The target is a NIPSNAP domain-containing protein from Hymenobacter, possibly a single domain of it: MLAYSTFQTLSAAEQQAYVKTWGIFMVTRPVGSFIVDLYFLEAGYYCEVWRQLPSTSVAFLRPFTEQAGLYPYLALINLPQDMLA

The starting binder is a nanobody, numbered sequentially along its chain: QVQLVESGGGPVEAGGSLRLSCAASGRTDGILGMAWFRQAPGKEREFLSVLLFPLNSTSIADSVKGRFTMSRDPAKITVYLQMNGLKPEDTAVYYCAARTRSSRRRVVGGNLFGDWGQGTQVTVSS

Co-folded model of the target and the binder:
Amino acid sequence: MLAYSTFQTLSAAEQQAYVKTWGIFMVTRPVGSFIVDLYFLEAGYYCEVWRQLPSTSVAFLRPFTEQAGLYPYLALINLPQDMLA
Amino acid sequence: QVQLVESGGGPVEAGGSLRLSCAASGRTDGILGMAWFRQAPGKEREFLSVLLFPLNSTSIADSVKGRFTMSRDPAKITVYLQMNGLKPEDTAVYYCAARTRSSRRRVVGGNLFGDWGQGTQVTVSS
Repeated sequence: MLAYSTFQTLSAAEQQAYVKTWGIFMVTRPVGSFIVDLYFLEAGYYCEVWRQLPSTSVAFLRPFTEQAGLYPYLALINLPQDMLA
Repeated sequence: QVQLVESGGGPVEAGGSLRLSCAASGRTDGILGMAWFRQAPGKEREFLSVLLFPLNSTSIADSVKGRFTMSRDPAKITVYLQMNGLKPEDTAVYYCAARTRSSRRRVVGGNLFGDWGQGTQVTVSS
């Protein structure tokens, strides 16, 4: 597993290939005209893959180490309907 | 399929403490992390704390920082929420949630946590 600092030195294409191979997919969120996939890397960091709609081509990656980067995904929490009744 | 059971809730006086437990059972081998949420009457669900197991670190919501602490039993898939200095506004149903690696379905607008407990009531009297 690449350390976060080493991952940050990779080109965008190398980062994308690495995340597709070693990333653990977590969740997808919509952001305006983008679809964002969140991945976890077991060396201790996260990486978002931002895809432009409608093509779904990768626009950029956004790696981060702070759990605060998860806050947008916490806003998507919904209970199953039968648990709320 | 992961089952989550919260326990340790109940009535408590303001200024008091409670320790909630969440025990995971079933297919626990793929759990990546666990979290605590609460929902007070008439309010939206509020995030409290998350622990991702590979990191073995926690994040605590600002509203309860300094009073609530999340931890885990290193030998089990059990997490705890230690709640100190309880206030009447902490009255809520407290939910445990889990994230597993077993589902790779891309669902736009999906939840980070796919498995939820039934909740445990905490009632703080003044």

All structures and binding effects described here are computed, and experiments might show something different.

The first mutant combines Ser57→Thr in the binder's CDR2 with Asn111→Tyr in CDR3. Ser57 hydrogen-bonds to target Gln67, while Asn111 lies against target Ile77 and Asn78 and hydrogen-bonds to the Asn78 backbone. The mutant ranks lower than the starting design, which remains the baseline. Its position on the target is uncertain, and the loss cannot be assigned to either swap.

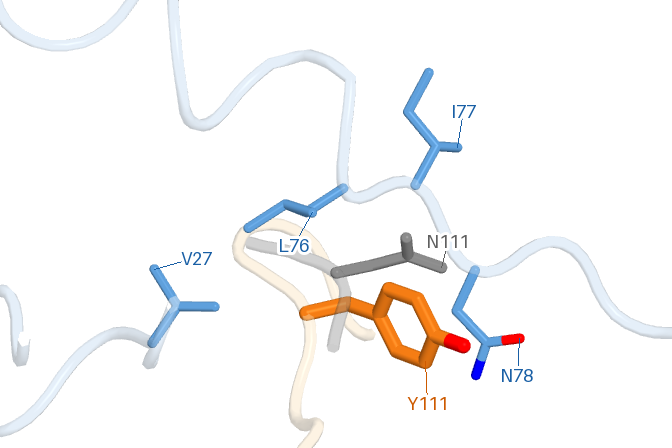
Asn111→Tyr near target Val27, Leu76, Ile77 and Asn78, with the old side chain in gray, the new one in orange and target residues in blue. Here and below, any dashes link polar atoms that lie close in one sampled model; the text counts only contacts that most of the models share.

Leu52→Asn changes a CDR2 residue that rests on target Tyr46. This mutant is predicted to bind more weakly and is dropped. No reliable binding geometry emerges, but in this setting a polar amide may fail to make up for the lost hydrophobic contact.

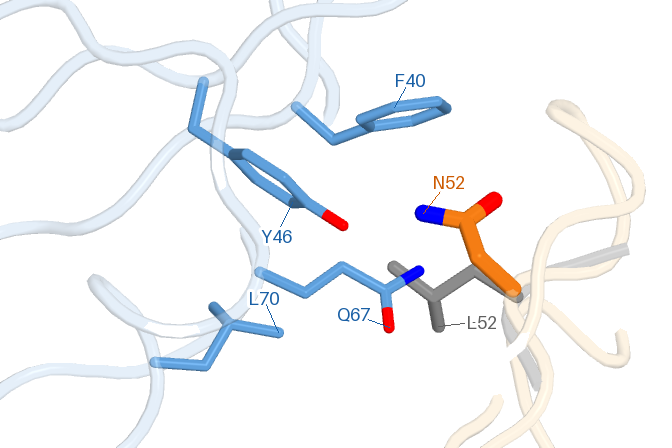
Leu52→Asn laid onto the earlier design's pose, with target Phe40, Tyr46, Gln67 and Leu70.

Leu32→Phe and Gly33→Leu enlarge adjacent CDR1 residues. Leu32 only grazes target Ile24 and Met26, and Gly33 has no consistent contact. The pair scores far above the baseline, and both swaps are carried forward. Phe32 sits against target Met26 and Phe40, while Leu33 lightly touches Met26, Tyr46, Gln67 and Leu70. Binder Leu52 moves from target Tyr46 to Phe40 and Gln67, and binder Phe47 gains target Tyr71. The larger side chains probably cover a mostly hydrophobic patch more fully, although their separate contributions are unknown.

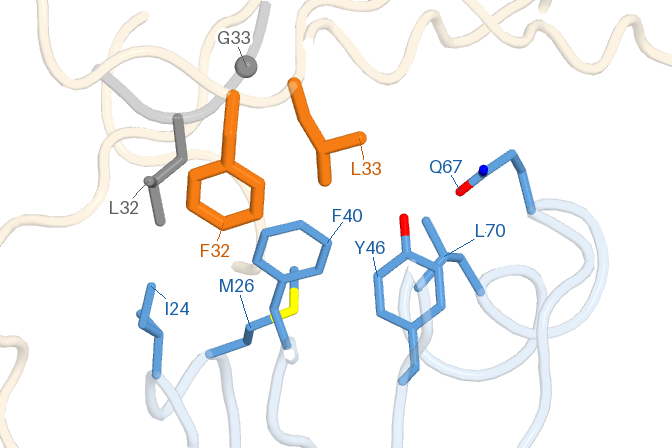
Leu32→Phe and Gly33→Leu with target Ile24, Met26, Phe40, Tyr46, Gln67 and Leu70.

Asn111→Tyr is next made alone. In the new baseline, Asn111 has only glancing contact with target Met26, Val27 and Leu76 through Asn78. The mutant ranks far lower and is discarded. The model cannot place it with confidence; one possibility is that the large ring is awkward to accommodate at this point in the loop.

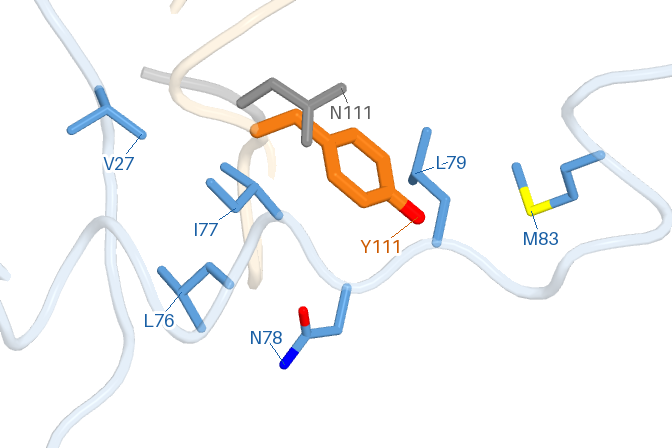
Asn111→Tyr with target Val27, Leu76, Ile77, Asn78, Leu79 and Met83.

Pro54→Arg replaces a CDR2 residue that brushes target Phe40. Predicted binding is weaker, so proline stays. Arg54 lies along target Glu42 and hydrogen-bonds to its backbone, but binder Leu52 loses contact with target Gln67. The new bond may not repay that loss or the removal of proline's restraint on the loop.

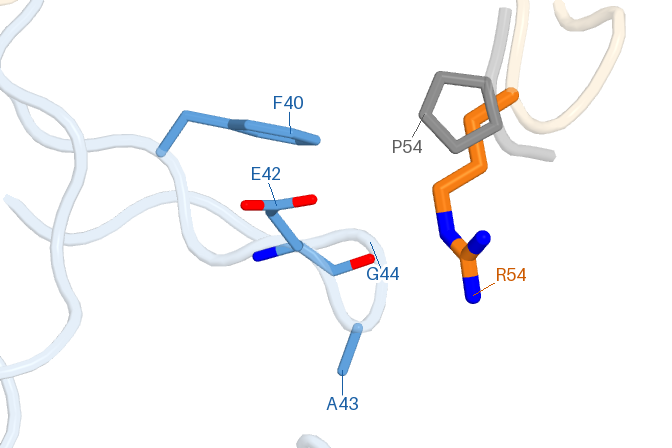
Pro54→Arg with target Phe40, Glu42, Ala43 and Gly44.

Ser103→Gln lengthens a CDR3 side chain that has no lasting contact with the target. The mutant scores far below the baseline and is not kept. Its placement is unreliable, and the contacts offer no explanation for the drop.

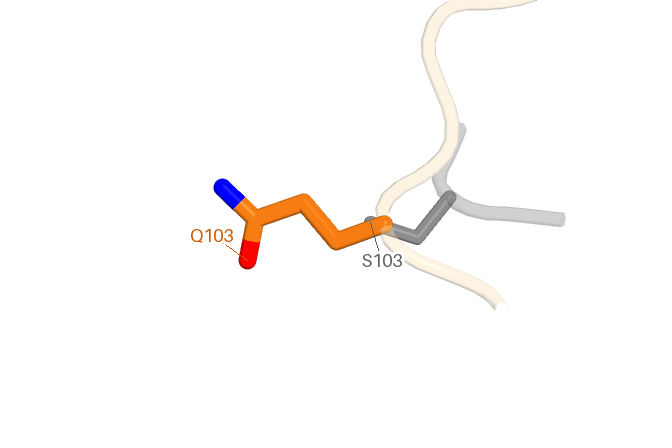
Ser103→Gln, with no target residue close enough to be drawn.

Leu55→Thr puts a smaller, more polar residue at a CDR2 position that contacts target Gly44. This mutant is predicted to bind more tightly and becomes the baseline. Thr55 itself only skims Gly44, but binder Leu33, Ser57 and Ser59 now settle against target Leu70, Gln67 and Tyr71, respectively. Less bulk beside the target's loop may let the neighboring residues seat more closely.

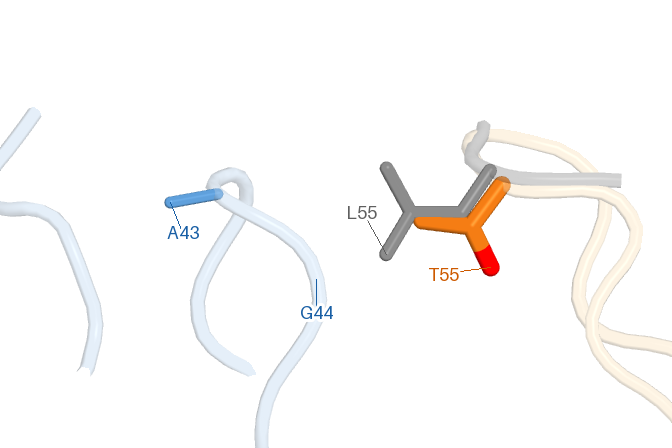
Leu55→Thr with target Ala43 and Gly44.

Leu52→Asn is now tested alongside Phe32, Leu33 and Thr55, where the leucine contacts target Phe40, Gly44 and Gln67. The mutant ranks higher, and Asn52 is carried forward. Its amide hydrogen-bonds to target Tyr46, Gln67 and the Gly44 backbone. Binder Pro54 closes onto target Phe40 and Gly44, and Thr55 onto Gly44, while binder Leu33 and Val108 loosen from target Leu70 and Ile35, respectively. Since the same swap ranks lower in the starting design, the intervening changes probably position the amide where it can find polar partners.

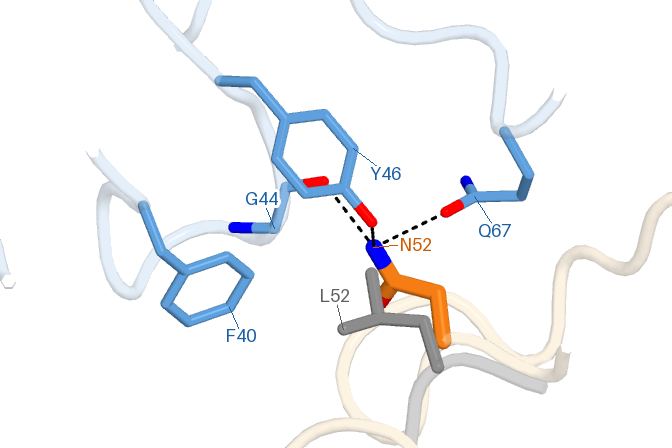
Leu52→Asn with target Phe40, Gly44, Tyr46 and Gln67.

Ser103→Gln is repeated on this baseline, in which the serine just reaches target Phe25. The ranking is essentially unchanged, and serine is retained. Gln103 makes the same marginal contact. The earlier large drop therefore seems to depend on the surrounding design, with glutamine offering no advantage in either setting.

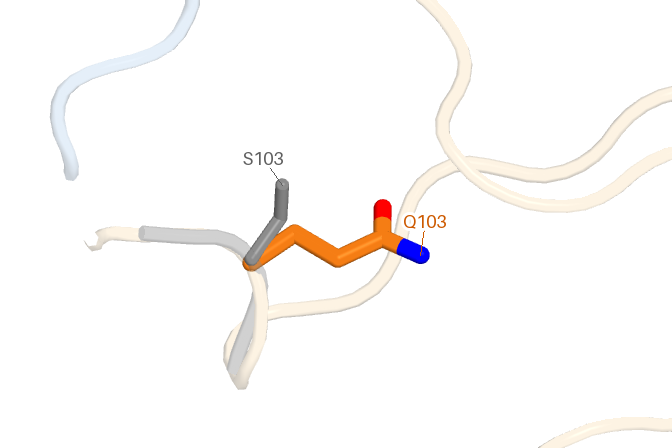
Ser103→Gln, shown without target residues because none is near enough.

Asn111→Tyr is also revisited, with the asparagine now grazing target Met26 and Ile77. The mutant scores below the baseline and is set aside. Tyr111 does rest against target Asn78, but that contact yields no net gain. Every mutant carrying this tyrosine has ranked lower, which suggests that the position is better served by the compact asparagine.

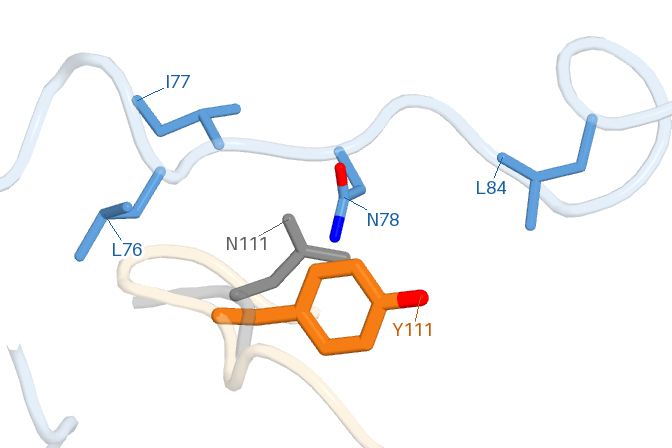
Asn111→Tyr with target Leu76, Ile77, Asn78 and Leu84.

Leu33→His alters the CDR1 residue in light contact with target Met26, Tyr46, Gln67 and Leu70. The mutant is predicted to bind much more weakly, and leucine stays. No dependable pose is found. A rigid, polar imidazole probably suits this largely nonpolar site poorly, so even a lightly contacting residue can be hard to replace.

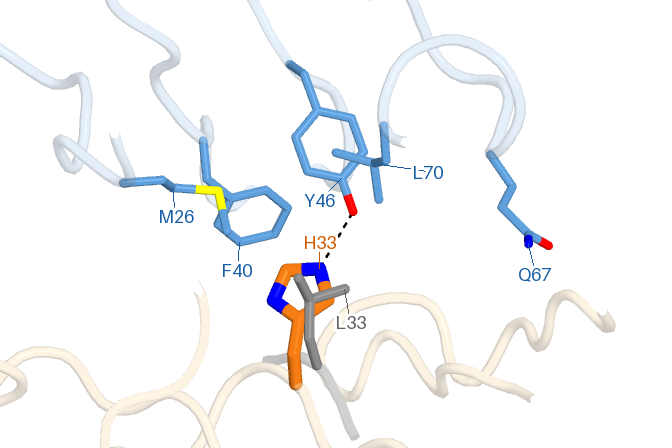
Leu33→His with target Met26, Phe40, Tyr46, Gln67 and Leu70.

Arg106→Asn and Leu112→Val together shorten two CDR3 side chains. Arg106 lies on target Phe25, forms a salt bridge with Asp37 and hydrogen-bonds to Tyr39; Leu112 nestles against target Met26, Val27 and Leu74. The mutant ranks far lower, and neither swap is kept. The binder shifts, Asn106 holds no stable contact, and Val112 only brushes target Met26, Val27 and Tyr73. The backbone hydrogen bond between binder Gly109 and target Thr28 also disappears. Lost charge pairing and lost hydrophobic reach are both plausible causes, and this mutant cannot separate them.

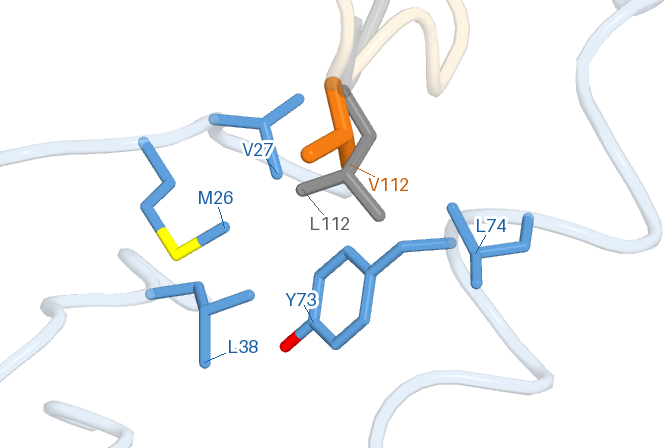
Leu112→Val with target Met26, Val27, Leu38, Tyr73 and Leu74.

Val108→Leu extends a CDR3 residue that sits on target Pro30. The mutant scores about level with the baseline, which is unchanged. Leu108 contacts target Thr28 and Ile35 instead, and binder Asn111 picks up target Gln81. This appears to be an even exchange of contacts.

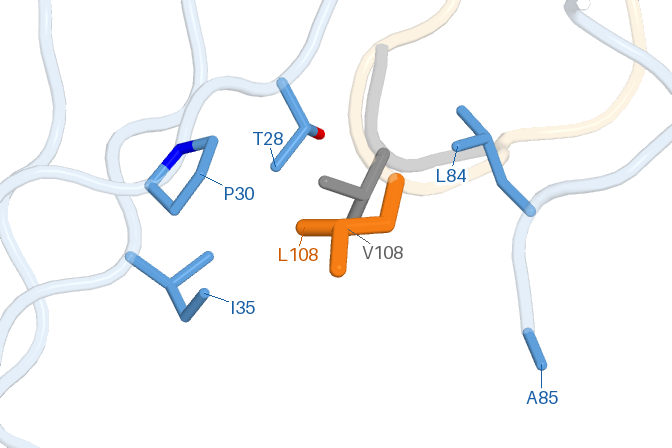
Val108→Leu with target Thr28, Pro30, Ile35, Leu84 and Ala85.

Val108→Glu introduces a negative charge at the same position over target Pro30. Predicted binding is again about the same, and valine is retained. Glu108 has no persistent target contact, and binder Gly109 loses its backbone bond to target Thr28. The contacts do not explain why these losses are tolerated, but side chain 108 seems to contribute little.

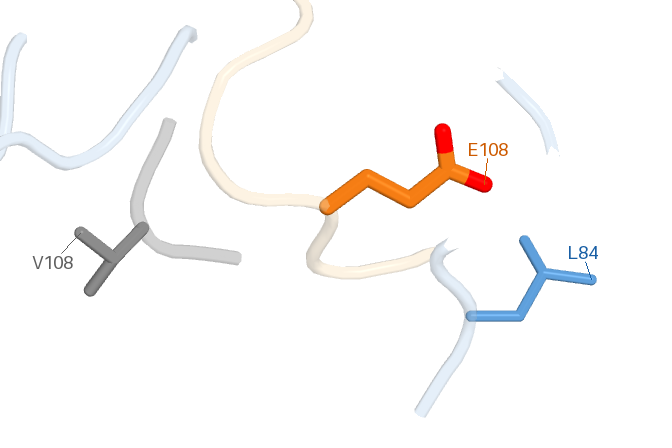
Val108→Glu near target Leu84, with the old binder laid onto the new pose.

Pro54→Arg is next paired with Thr58→Ile, also in CDR2. Pro54 now rests on target Phe40 and Gly44, and Thr58 grazes target Gln67. The mutant ranks alongside the baseline and is not adopted. Arg54 preserves proline's contacts and adds a salt bridge to target Glu42, while Ile58 remains marginal. Binder Arg101 already pairs with Glu42 in the baseline, which may limit the value of another arginine. The difference from the earlier Arg54 mutant could reflect either Ile58 or the altered baseline.

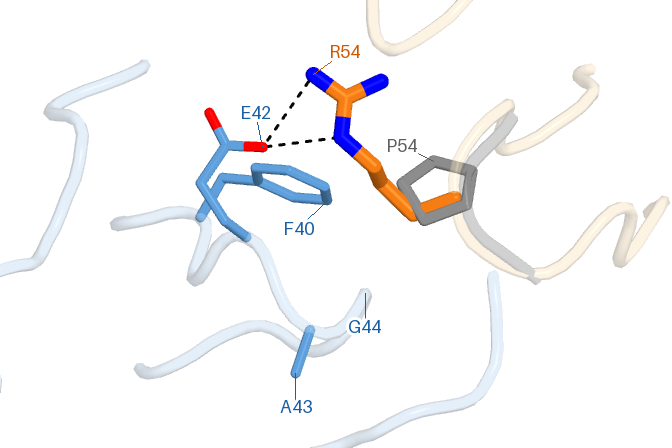
Pro54→Arg with target Phe40, Glu42, Ala43 and Gly44.

Gly110→Met adds a side chain at a CDR3 position that only just meets target Val27. The mutant scores far below the baseline and is discarded. Met110 merely skims target Met26 and Val27. Although binder Asn111 gains target Ile77, binder Asn52 loses its hydrogen bond to target Gln67, and binder Ser59 and Val108 lose target Tyr71 and Pro30, respectively. These scattered losses suggest that the loop needs glycine's small size or flexibility for the binder to seat fully.

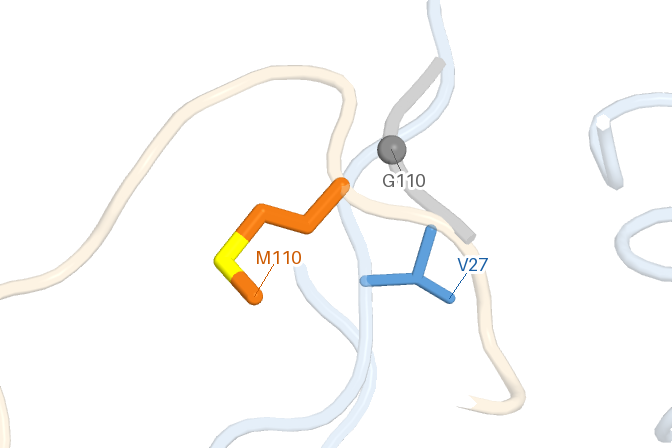
Gly110→Met with target Val27.

Asp29→Ser removes a charge from a CDR1 position with no regular target contact. The ranking shows no clear change, and aspartate stays. Ser29 also remains out of contact, as expected for a position outside the interface.

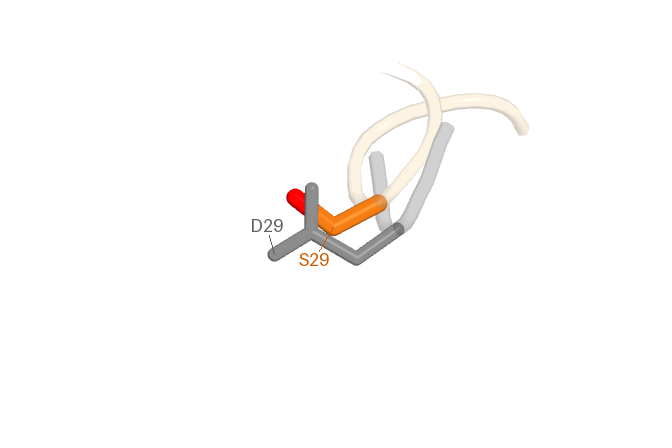
Asp29→Ser, with no target residue near enough to be drawn.

The best design overall carries Leu32→Phe, Gly33→Leu, Leu52→Asn and Leu55→Thr. It ranks far higher than the starting nanobody, and its interface is predicted with confidence.

Its sequence is: QVQLVESGGGPVEAGGSLRLSCAASGRTDGIFLMAWFRQAPGKEREFLSVLNFPTNSTSIADSVKGRFTMSRDPAKITVYLQMNGLKPEDTAVYYCAARTRSSRRRVVGGNLFGDWGQGTQVTVSS

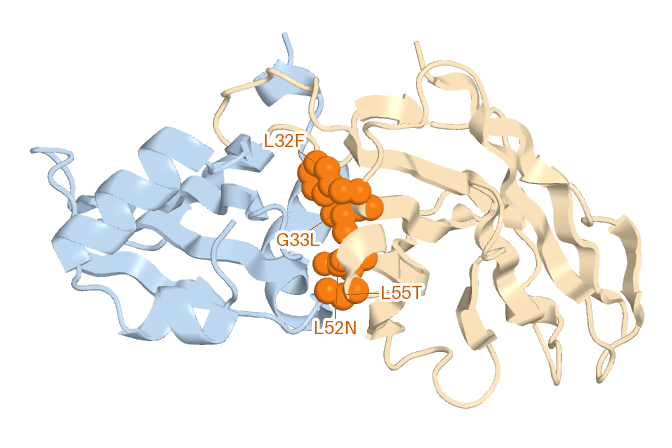
The whole final complex, with the target in pale blue, the binder in pale orange and side chains that differ from the start as orange spheres.

For this target, the predictions favor broad hydrophobic coverage supported by well-placed polar groups. In CDR1, the favored pair is an aromatic residue at 32, against target Met26 and Phe40, and a leucine at 33. In CDR2, they favor the smaller threonine at 55 beside target Gly44 and, once those three residues are present, asparagine at 52 to bond with target Gly44, Tyr46 and Gln67. Binder Phe37, Phe47, Val50, Leu112, Phe113 and Trp116 cover the target's helical face at Leu70, Tyr71, Leu74 and Ile77, although most of them are untested. The modelled polar anchors in CDR3 are Arg99, bonded to the backbone of target Phe25 and Met26, Arg101, paired with target Glu42, and Arg106, engaging target Asp37 and Tyr39.

The predictions argue against histidine at binder position 33, methionine in place of Gly110, tyrosine at 111, and shortening Arg106 and Leu112 together. Arginine at 54 and glutamine at 103 are neutral at best, while positions 29 and 108 tolerate the swaps tried without gain.